Mutating a nanobody against a fungal SRF-like protein

The target is an SRF-like protein from Agaricomycotina, possibly a single domain of it: MGRRKIEIQPIQHDRNRSVTFLKRKNGLFKKAYELGVLCSADVAVIVFGHNHKLYEYCSTDINALLTRQREVCRACPVHCRLSLTQLIVQWRS

The starting binder is a nanobody, numbered sequentially along its chain like the target: EVQLVESGGGLVRAGGSLRLSCAASLRTSDDDFISMGWFRQDPGKEREFVAAILLFGGGTSYPDSVKGRFTISKDNARNAVYLQMNNLKPEDTAVYYCAVSDSFTPNSRTYDYWGQGTQVTVSS

Structure prediction before any mutation:
């Protein structure tokens, strides 16, 4: 019997939370890679950690993929209206 | 802590080839890093992305400026990556840096540790 039940809720212990974050982040990026390769999909994943560190995965150029996302949103604003009305006002370059 | 050592730079005529190597001198494969890459820099300019490779697969990434001429490869047993540079042009002249990341993007801000660099000079 090698499986354990894990309850999905906030982890209170700082050290345990940090270890879990790194394991889950790496697992998430591995799944993103597999999805992209197996299914011929373009995949981007963006994660901000609790320490304000940016973690990114992208199967192609992330800027090109984000441009494609904006083009889809421009063509159908209803699907993206919350993003448009809640604009990230200050994006640093 | 990770130390990265580049080698293989030098002087070459346009049209020639070079092969860069980067070795990690400490074992870090169990730490947070999922990729290794190469950047290059002219004096007074920002670092330019050249190539990256995923350590848990075969995924690679290149900008259009080097695609088809440069090939990144890895040797996981040696904790090393290589950059084969073919059909070199004078504009490829730069200091080349190896780097590691817990991300996979061309964004240099996601790379945590950097080597000291190796000079590549392409004469016409």
């Amino acid at each position: 019997m090698g499986r354990r039940k894990i309850e999905i809720q906030p982890i209170q212990h700082d050290r345990n939370r940090s270890v879990t974050f790194l394991k889950r982040k790496n697992g998430l990026f591995k799944k993103a890679y597999e999805l992209g390769v197996l299914c011929s999909a373009d995949v981007a994943v963006i994660v901000f950690g609790h320490n304000h560190k940016l973690y990114e995965y992208c199967s192609t150029d992330i800027n090109a993929l984000l441009t494609r996302q904006r083009e889809v949103c421009r063509a159908c604003p209803v699907h993206c209206r919350l993003s448009l009305t809640q604009l990230i006002v200050q994006w640093r370059s | 802590e990770v130390q990265l050592v580049e080698s293989g730079g030098g002087l070459v005529r346009a049209g020639g080839s070079l092969r860069l190597s980067c070795a990690a001198s400490l074992r870090t494969s169990d730490d947070d890093f999922i990729s290794m890459g190469w950047f290059r820099q002219d004096p007074g300019k920002e670092r330019e992305f050249v190539a990256a490779i995923l350590l848990f697969g075969g995924g690679t990434s290149y900008p259009d400026s080097v695609k088809g001429r440069f090939t990144i490869s890895k040797d996981n047993a040696r904790n090393a990556v290589y950059l084969q540079m073919n059909n070199l042009k004078p504009e490829d002249t730069a200091v080349y840096y190896c780097a590691v990341s817990d991300s996979f993007t061309p964004n240099s801000r996601t790379y945590d540790y950097w080597g000291q660099g190796t000079q590549v000079t392409v004469s016409s």

All structures and binding outcomes here are computed predictions, and none has been measured in an experiment.

How does G58Y, in the binder's CDR2, compare with the reference, meaning the best design so far, which at first is the starting nanobody?

Prediction: binding is essentially unchanged, and the reference stays. Glycine and tyrosine both hydrogen-bond to target Y33 through their backbone. That bond needs no particular side chain, which may be why the added ring makes little difference.

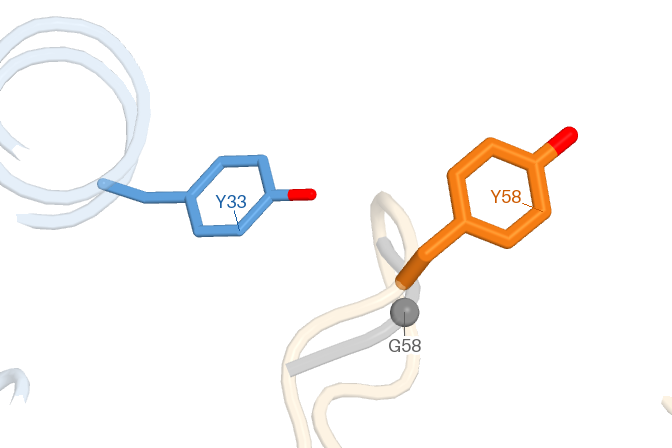
G58Y beside target Y33, with the old side chain in gray, the new one in orange and the target in blue. Here and below, any dashes link polar atoms that lie close in one sampled model; the text goes by what most predictions agree on, which may be fewer bonds.

What does F104K do in the binder's CDR3?

Prediction: it greatly diminishes binding and is dropped. Binder F104 pairs its backbone with target strand residues E56 and C58 and rests its ring against target Y57. The mutant cannot be placed reliably on the target. Lysine could offer the same backbone bonds, so the likely problem is exchanging a flat, nonpolar ring for a flexible, charged chain.

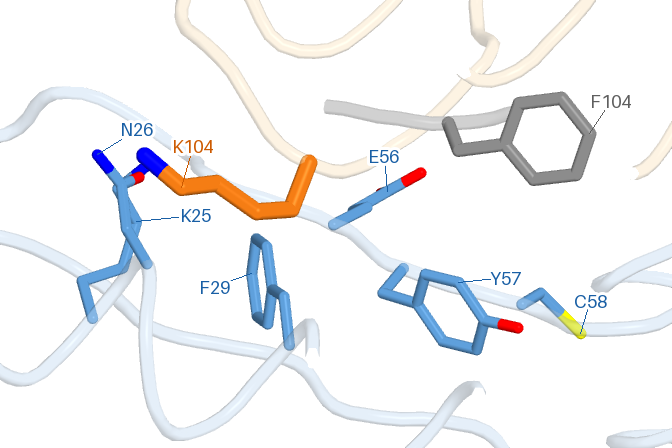
F104K, laid onto the reference pose, with target K25, N26, F29, E56, Y57 and C58.

What happens with S103T, one position earlier in CDR3?

Prediction: the mutant binds worse, so serine stays. Binder S103 lies against target E56 and hydrogen-bonds to its backbone. Threonine keeps the hydroxyl but adds a methyl branch, which may crowd this close approach to the strand. The mutant's pose is too uncertain to confirm that.

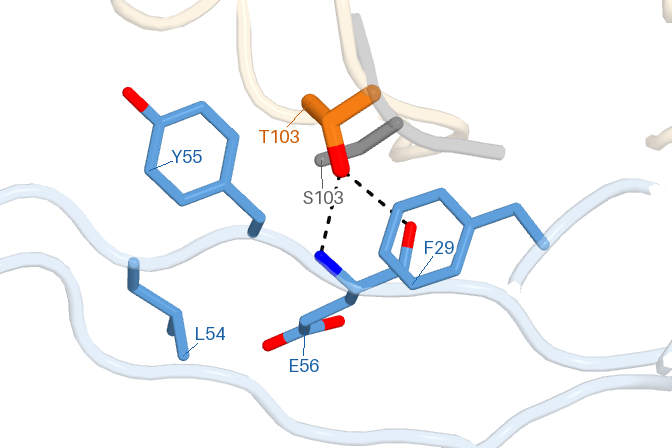
S103T with target F29, L54, Y55 and E56.

How does S103D fare at the same position?

Prediction: it diminishes binding and is set aside, again with no dependable pose. Aspartate cannot ordinarily donate a hydrogen bond as serine does, and it would bring a negative charge close to target E56. Like threonine, it is also bulkier than serine, so limited room could account for both results.

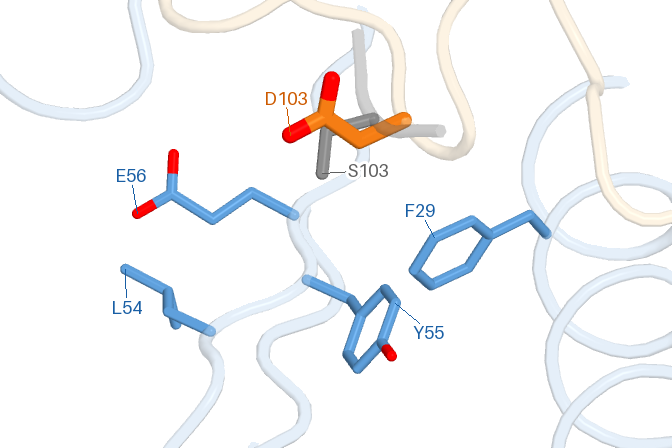
S103D with target F29, L54, Y55 and E56.

What follows from changing both CDR3 neighbors with S103N/F104L?

Prediction: binding is worse, and neither mutation is kept. Asparagine enlarges the side chain that bonds to target E56, while leucine removes the ring lying on target Y57. The mutant has no well-defined placement, and either change or both could be responsible.

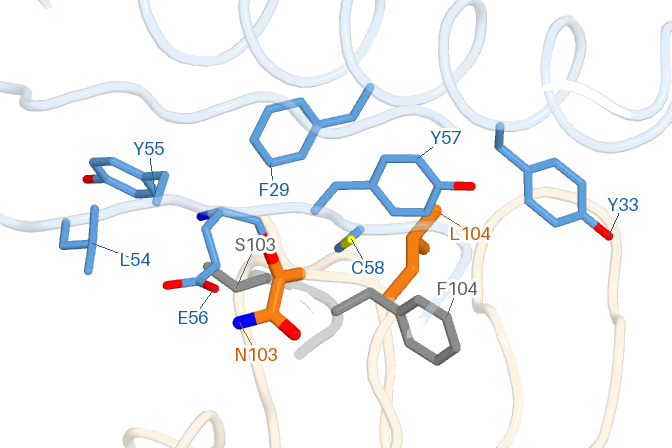
S103N/F104L with target F29, Y33, L54, Y55, E56, Y57 and C58.

What is the effect of L54E/S103T, which alters CDR2 and CDR3 together?

Prediction: this mutant binds worse and is discarded. Binder L54 sits against target Y33 and Y57, an aromatic surface that would seem a poor home for a charged glutamate. However, the new pose is unreliable and S103T is already unfavorable alone, so the result says little about L54E itself.

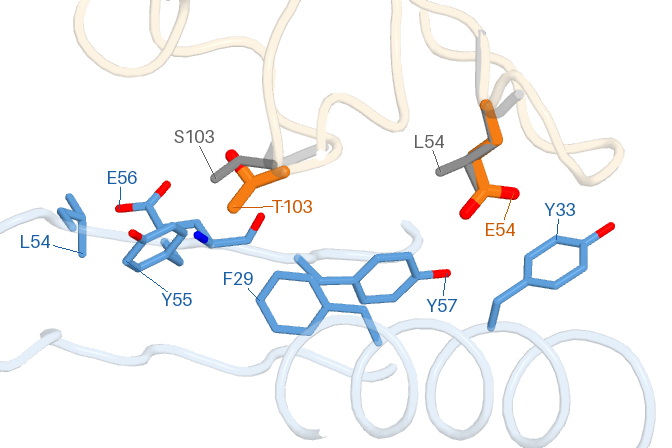
L54E/S103T, laid onto the reference pose, with target F29, Y33, L54, Y55, E56 and Y57.

How does the binder respond to I34V/G57P, in CDR1 and CDR2?

Prediction: the pair diminishes binding, leaving the reference in place. Binder I34 leans on target F29, and binder G57 only grazes target Y33. Valine could shorten the first contact and proline could distort CDR2, but without a trustworthy pose or separate mutants the cause remains open.

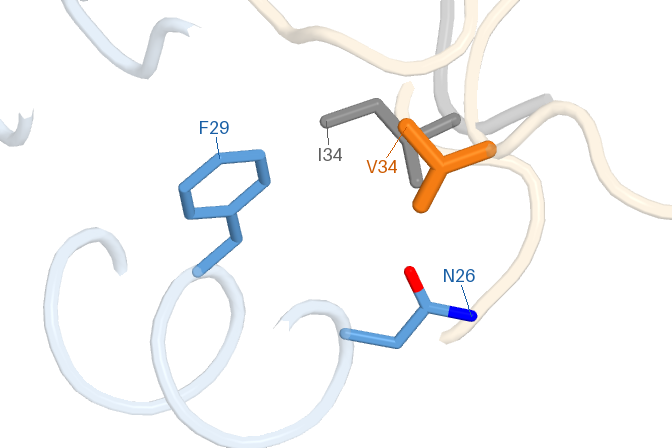
I34V, from the I34V/G57P mutant, with target N26 and F29.

What does D102Y/T105N do in CDR3?

Prediction: binding is about the same, and the pair is not adopted. Binder D102 forms a salt bridge with target K53, bonds through its backbone to target K25 and contacts target Y55. Tyrosine instead lies against K53 and Y55 and pairs its backbone with target E56. Binder N105 loses the threonine's hydrogen bond to E56.

The pose also shifts. Binder D30 and D32 pick up polar contacts with target K53, and D32 also with Y55, while binder F56 leaves target K30 and Y33 and binder L54 leaves target Y57. Gains and losses appear to cancel.

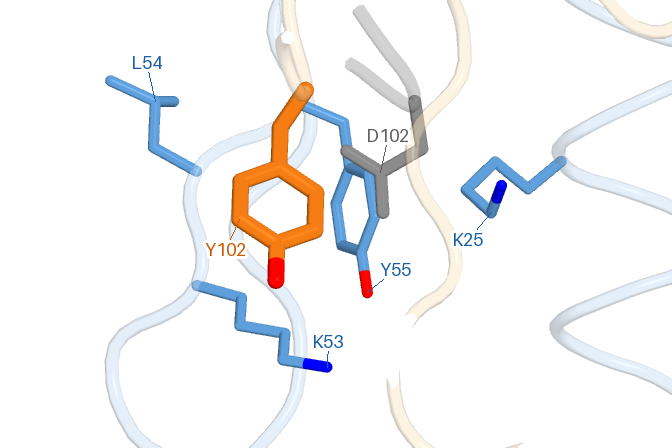
D102Y, from the D102Y/T105N mutant, with target K25, K53, L54 and Y55.

And what about D102T on its own?

Prediction: binding is again little changed, so the reference stands. Threonine stays against target Y55, hydrogen-bonds to the backbone of target L54 and pairs its own backbone with target E56. The pose shifts, with the same CDR2 losses as in the previous mutant, while binder D32 takes over the salt bridge to target K53 and binder F56 meets target N26. The charge at binder position 102 therefore looks replaceable.

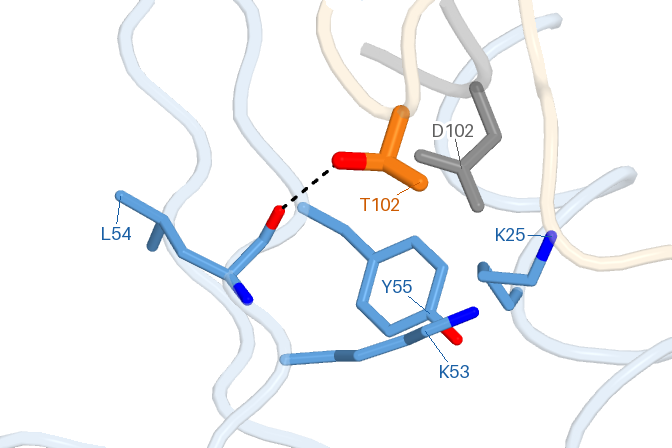
D102T with target K25, K53, L54 and Y55.

What comes of G57A in CDR2?

Prediction: it boosts binding, and this mutant becomes the reference. Where glycine only brushes target Y33, alanine sits against it. The added methyl group probably fills a small gap beside the ring, and it may also steady the loop. As a lone mutation, G57A can take the credit.

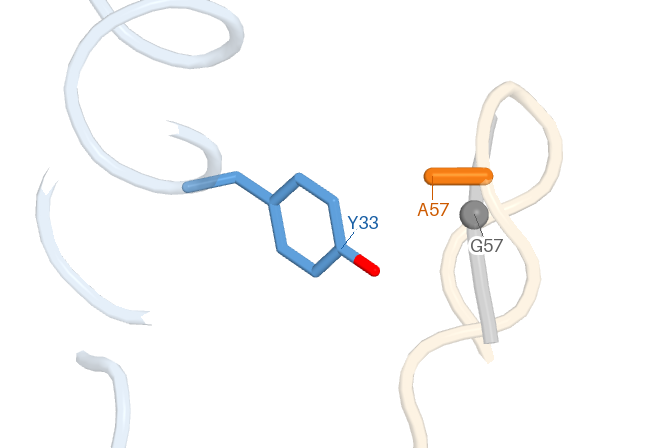
G57A with target Y33.

With A57 in place, how does D32I/F56S, in CDR1 and CDR2, perform?

Prediction: it binds worse and is not carried forward. In the reference, binder F56 covers target K30 and Y33, while binder D32 only skims target L22 and N26. Neither replacement holds a lasting contact. Binder L54 and T105 also lose target Y57, although binder N107 gains a hydrogen bond to target E56. Removing the ring from the target's helix is a plausible cause, but D32I may contribute.

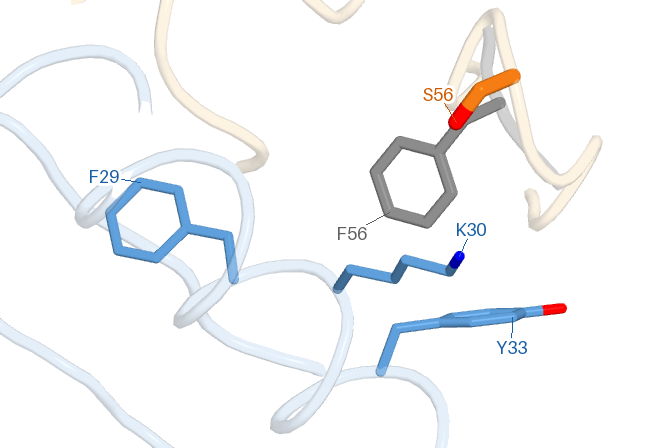
F56S, from the D32I/F56S mutant, with target F29, K30 and Y33.

What happens when CDR3 takes D102M/T110L?

Prediction: the mutant binds better, and both mutations join A57 in the new reference. Binder M102 gives up the salt bridge to target K53 but keeps the backbone bond to target K25 and the contact with target Y55. Binder L110 lies on target L54 and E56, as threonine does, and binder T105 loses touch with target Y57. No new partners appear to explain the gain. Larger nonpolar side chains may cover the strand more fully, though their separate shares are unknown.

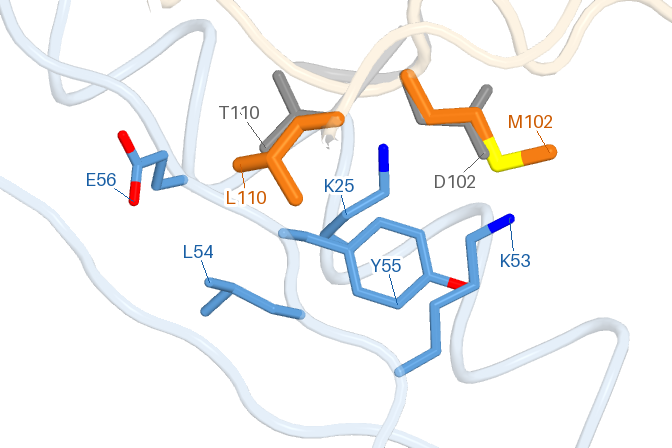
D102M/T110L with target K25, K53, L54, Y55 and E56.

How does L54I/F56Y in CDR2 compare with this reference?

Prediction: it boosts binding and becomes the reference in turn. Binder Y56 keeps the ring contacts with target K30 and Y33 and adds hydrogen bonds to target E34 and the backbone of K30. Binder I54 retains target Y33 but loses Y57. In CDR1, binder D30 gains a backbone bond to target K30, and binder F33 settles on target N26 and F29. Meanwhile binder I34 leaves F29, and binder T105 lies less closely against target E56. The tyrosine hydroxyl suits this partly polar stretch of helix, but the benefit can only be assigned to the pair.

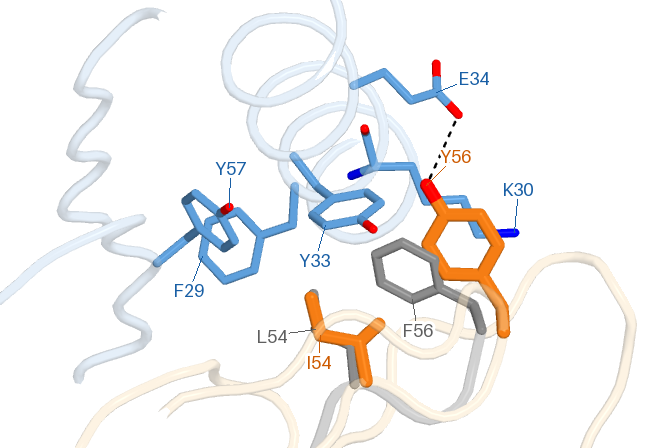
L54I/F56Y with target F29, K30, Y33, E34 and Y57.

What is the result of F104L/L110R in CDR3?

Prediction: binding is far worse, and the reference is retained. The mutant removes the ring that meets target Y57 and puts a charged arginine where leucine lies on target L54 and E56. No convincing pose emerges. The result fits a need for nonpolar contact along the strand, without showing which mutation costs more.

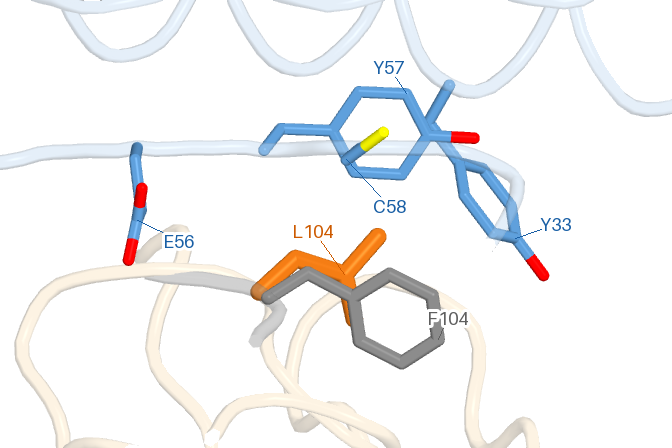
F104L, from the F104L/L110R mutant, with target Y33, E56, Y57 and C58.

What does the single CDR1 mutation D31W do?

Prediction: it sharply diminishes binding and is dropped. Binder D31 hydrogen-bonds through its backbone to target N26, whereas tryptophan finds no stable contact. Binder D30 also loses target K30, and binder F33 loses target N26 and F29. The bulky ring seems to disturb how the whole loop sits, so even a residue that binds through its backbone can be sensitive to replacement.

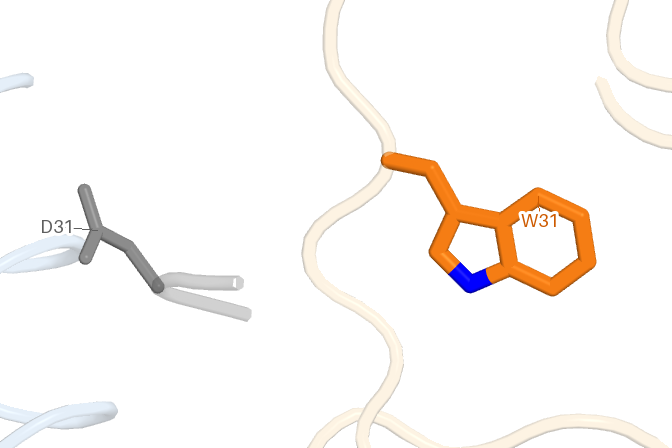
D31W, with the old binder laid onto the new pose and no target residue near enough to draw.

How does Y56V/L110V, in CDR2 and CDR3, fare?

Prediction: the mutant binds much worse and is set aside. It adopts a different pose, in which binder V56 touches target N26, F29 and K30 but lacks the tyrosine's hydrogen bonds and its contact with target Y33. Binder V110 loses steady contact with the target. Valine may be too short at either position, or at both.

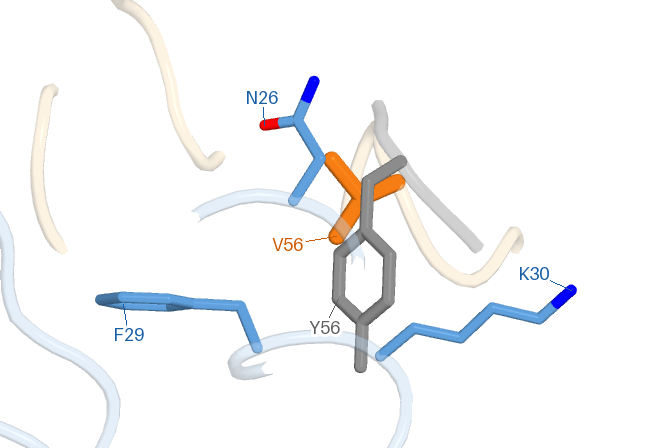
Y56V, from the Y56V/L110V mutant, with the old binder laid onto the new pose and target N26, F29 and K30 drawn.

What is the effect of G59N/L110Q, also in CDR2 and CDR3?

Prediction: binding is greatly diminished, and the reference stays. Binder G59 has only a glancing contact with target Y33, but its flexibility may matter to the loop. Glutamine puts a polar amide where leucine meets target L54 and E56. The pose is too uncertain to distinguish these explanations.

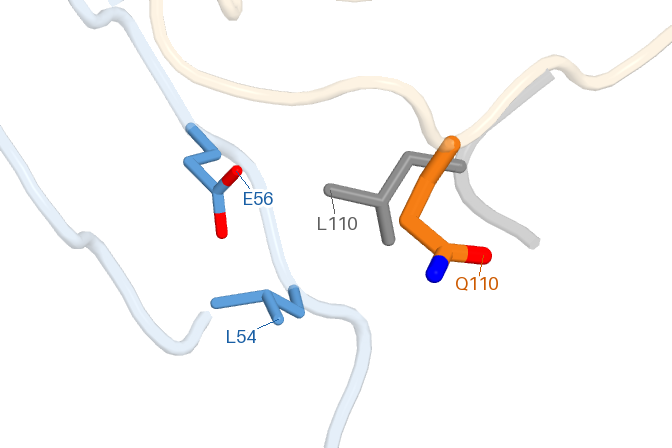
L110Q, from the G59N/L110Q mutant laid onto the reference pose, with target L54 and E56.

The best design overall carries L54I/F56Y/G57A/D102M/T110L. It is predicted to bind far better than the starting nanobody, with moderate confidence in its modelled interface.

Its sequence is: EVQLVESGGGLVRAGGSLRLSCAASLRTSDDDFISMGWFRQDPGKEREFVAAIILYAGGTSYPDSVKGRFTISKDNARNAVYLQMNNLKPEDTAVYYCAVSMSFTPNSRLYDYWGQGTQVTVSS

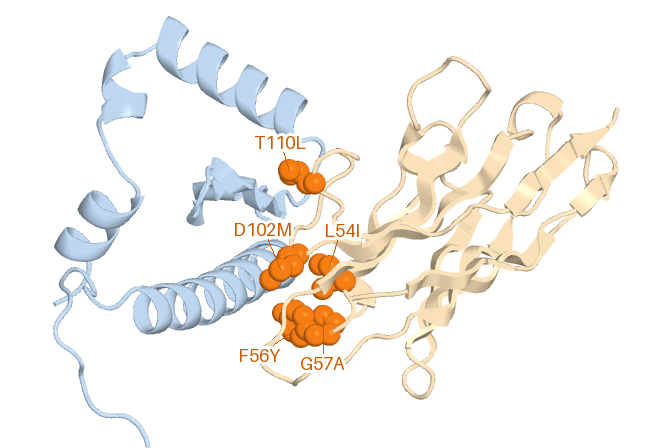
The whole final complex, with the target in pale blue, the binder in pale orange and the side chains that differ from the start as orange spheres.

The predictions favor a binder that holds both the target's strand, from K53 to C58, and the helix face running from K25 to E34. On the strand, they favor a small serine at binder 103 and phenylalanine at 104, whose backbone pairs with target E56 and C58 while its ring meets target Y57. Methionine at binder 102 and leucine at 110 are favored together, although 102 tolerates quite different side chains. Binder T105 retains a hydrogen bond to target E56, and binder D112 a salt bridge to target K53.

On the helix, the predictions favor surrounding target Y33 with a nonpolar isoleucine at binder 54, a small alanine at 57 and a tyrosine at 56 that also bonds to target K30 and E34. They also favor keeping the CDR1 arrangement in which binder D30 and D31 make backbone bonds and binder F33 rests on target N26, F29, K30 and Y57.

The clearest things to avoid, by these predictions, are larger side chains at binder 103, lysine at 104 and tryptophan at 31. Removing the ring at binder 56, or replacing leucine 110 with a shorter, polar or charged residue, also looks unfavorable, though those changes appear only alongside other mutations.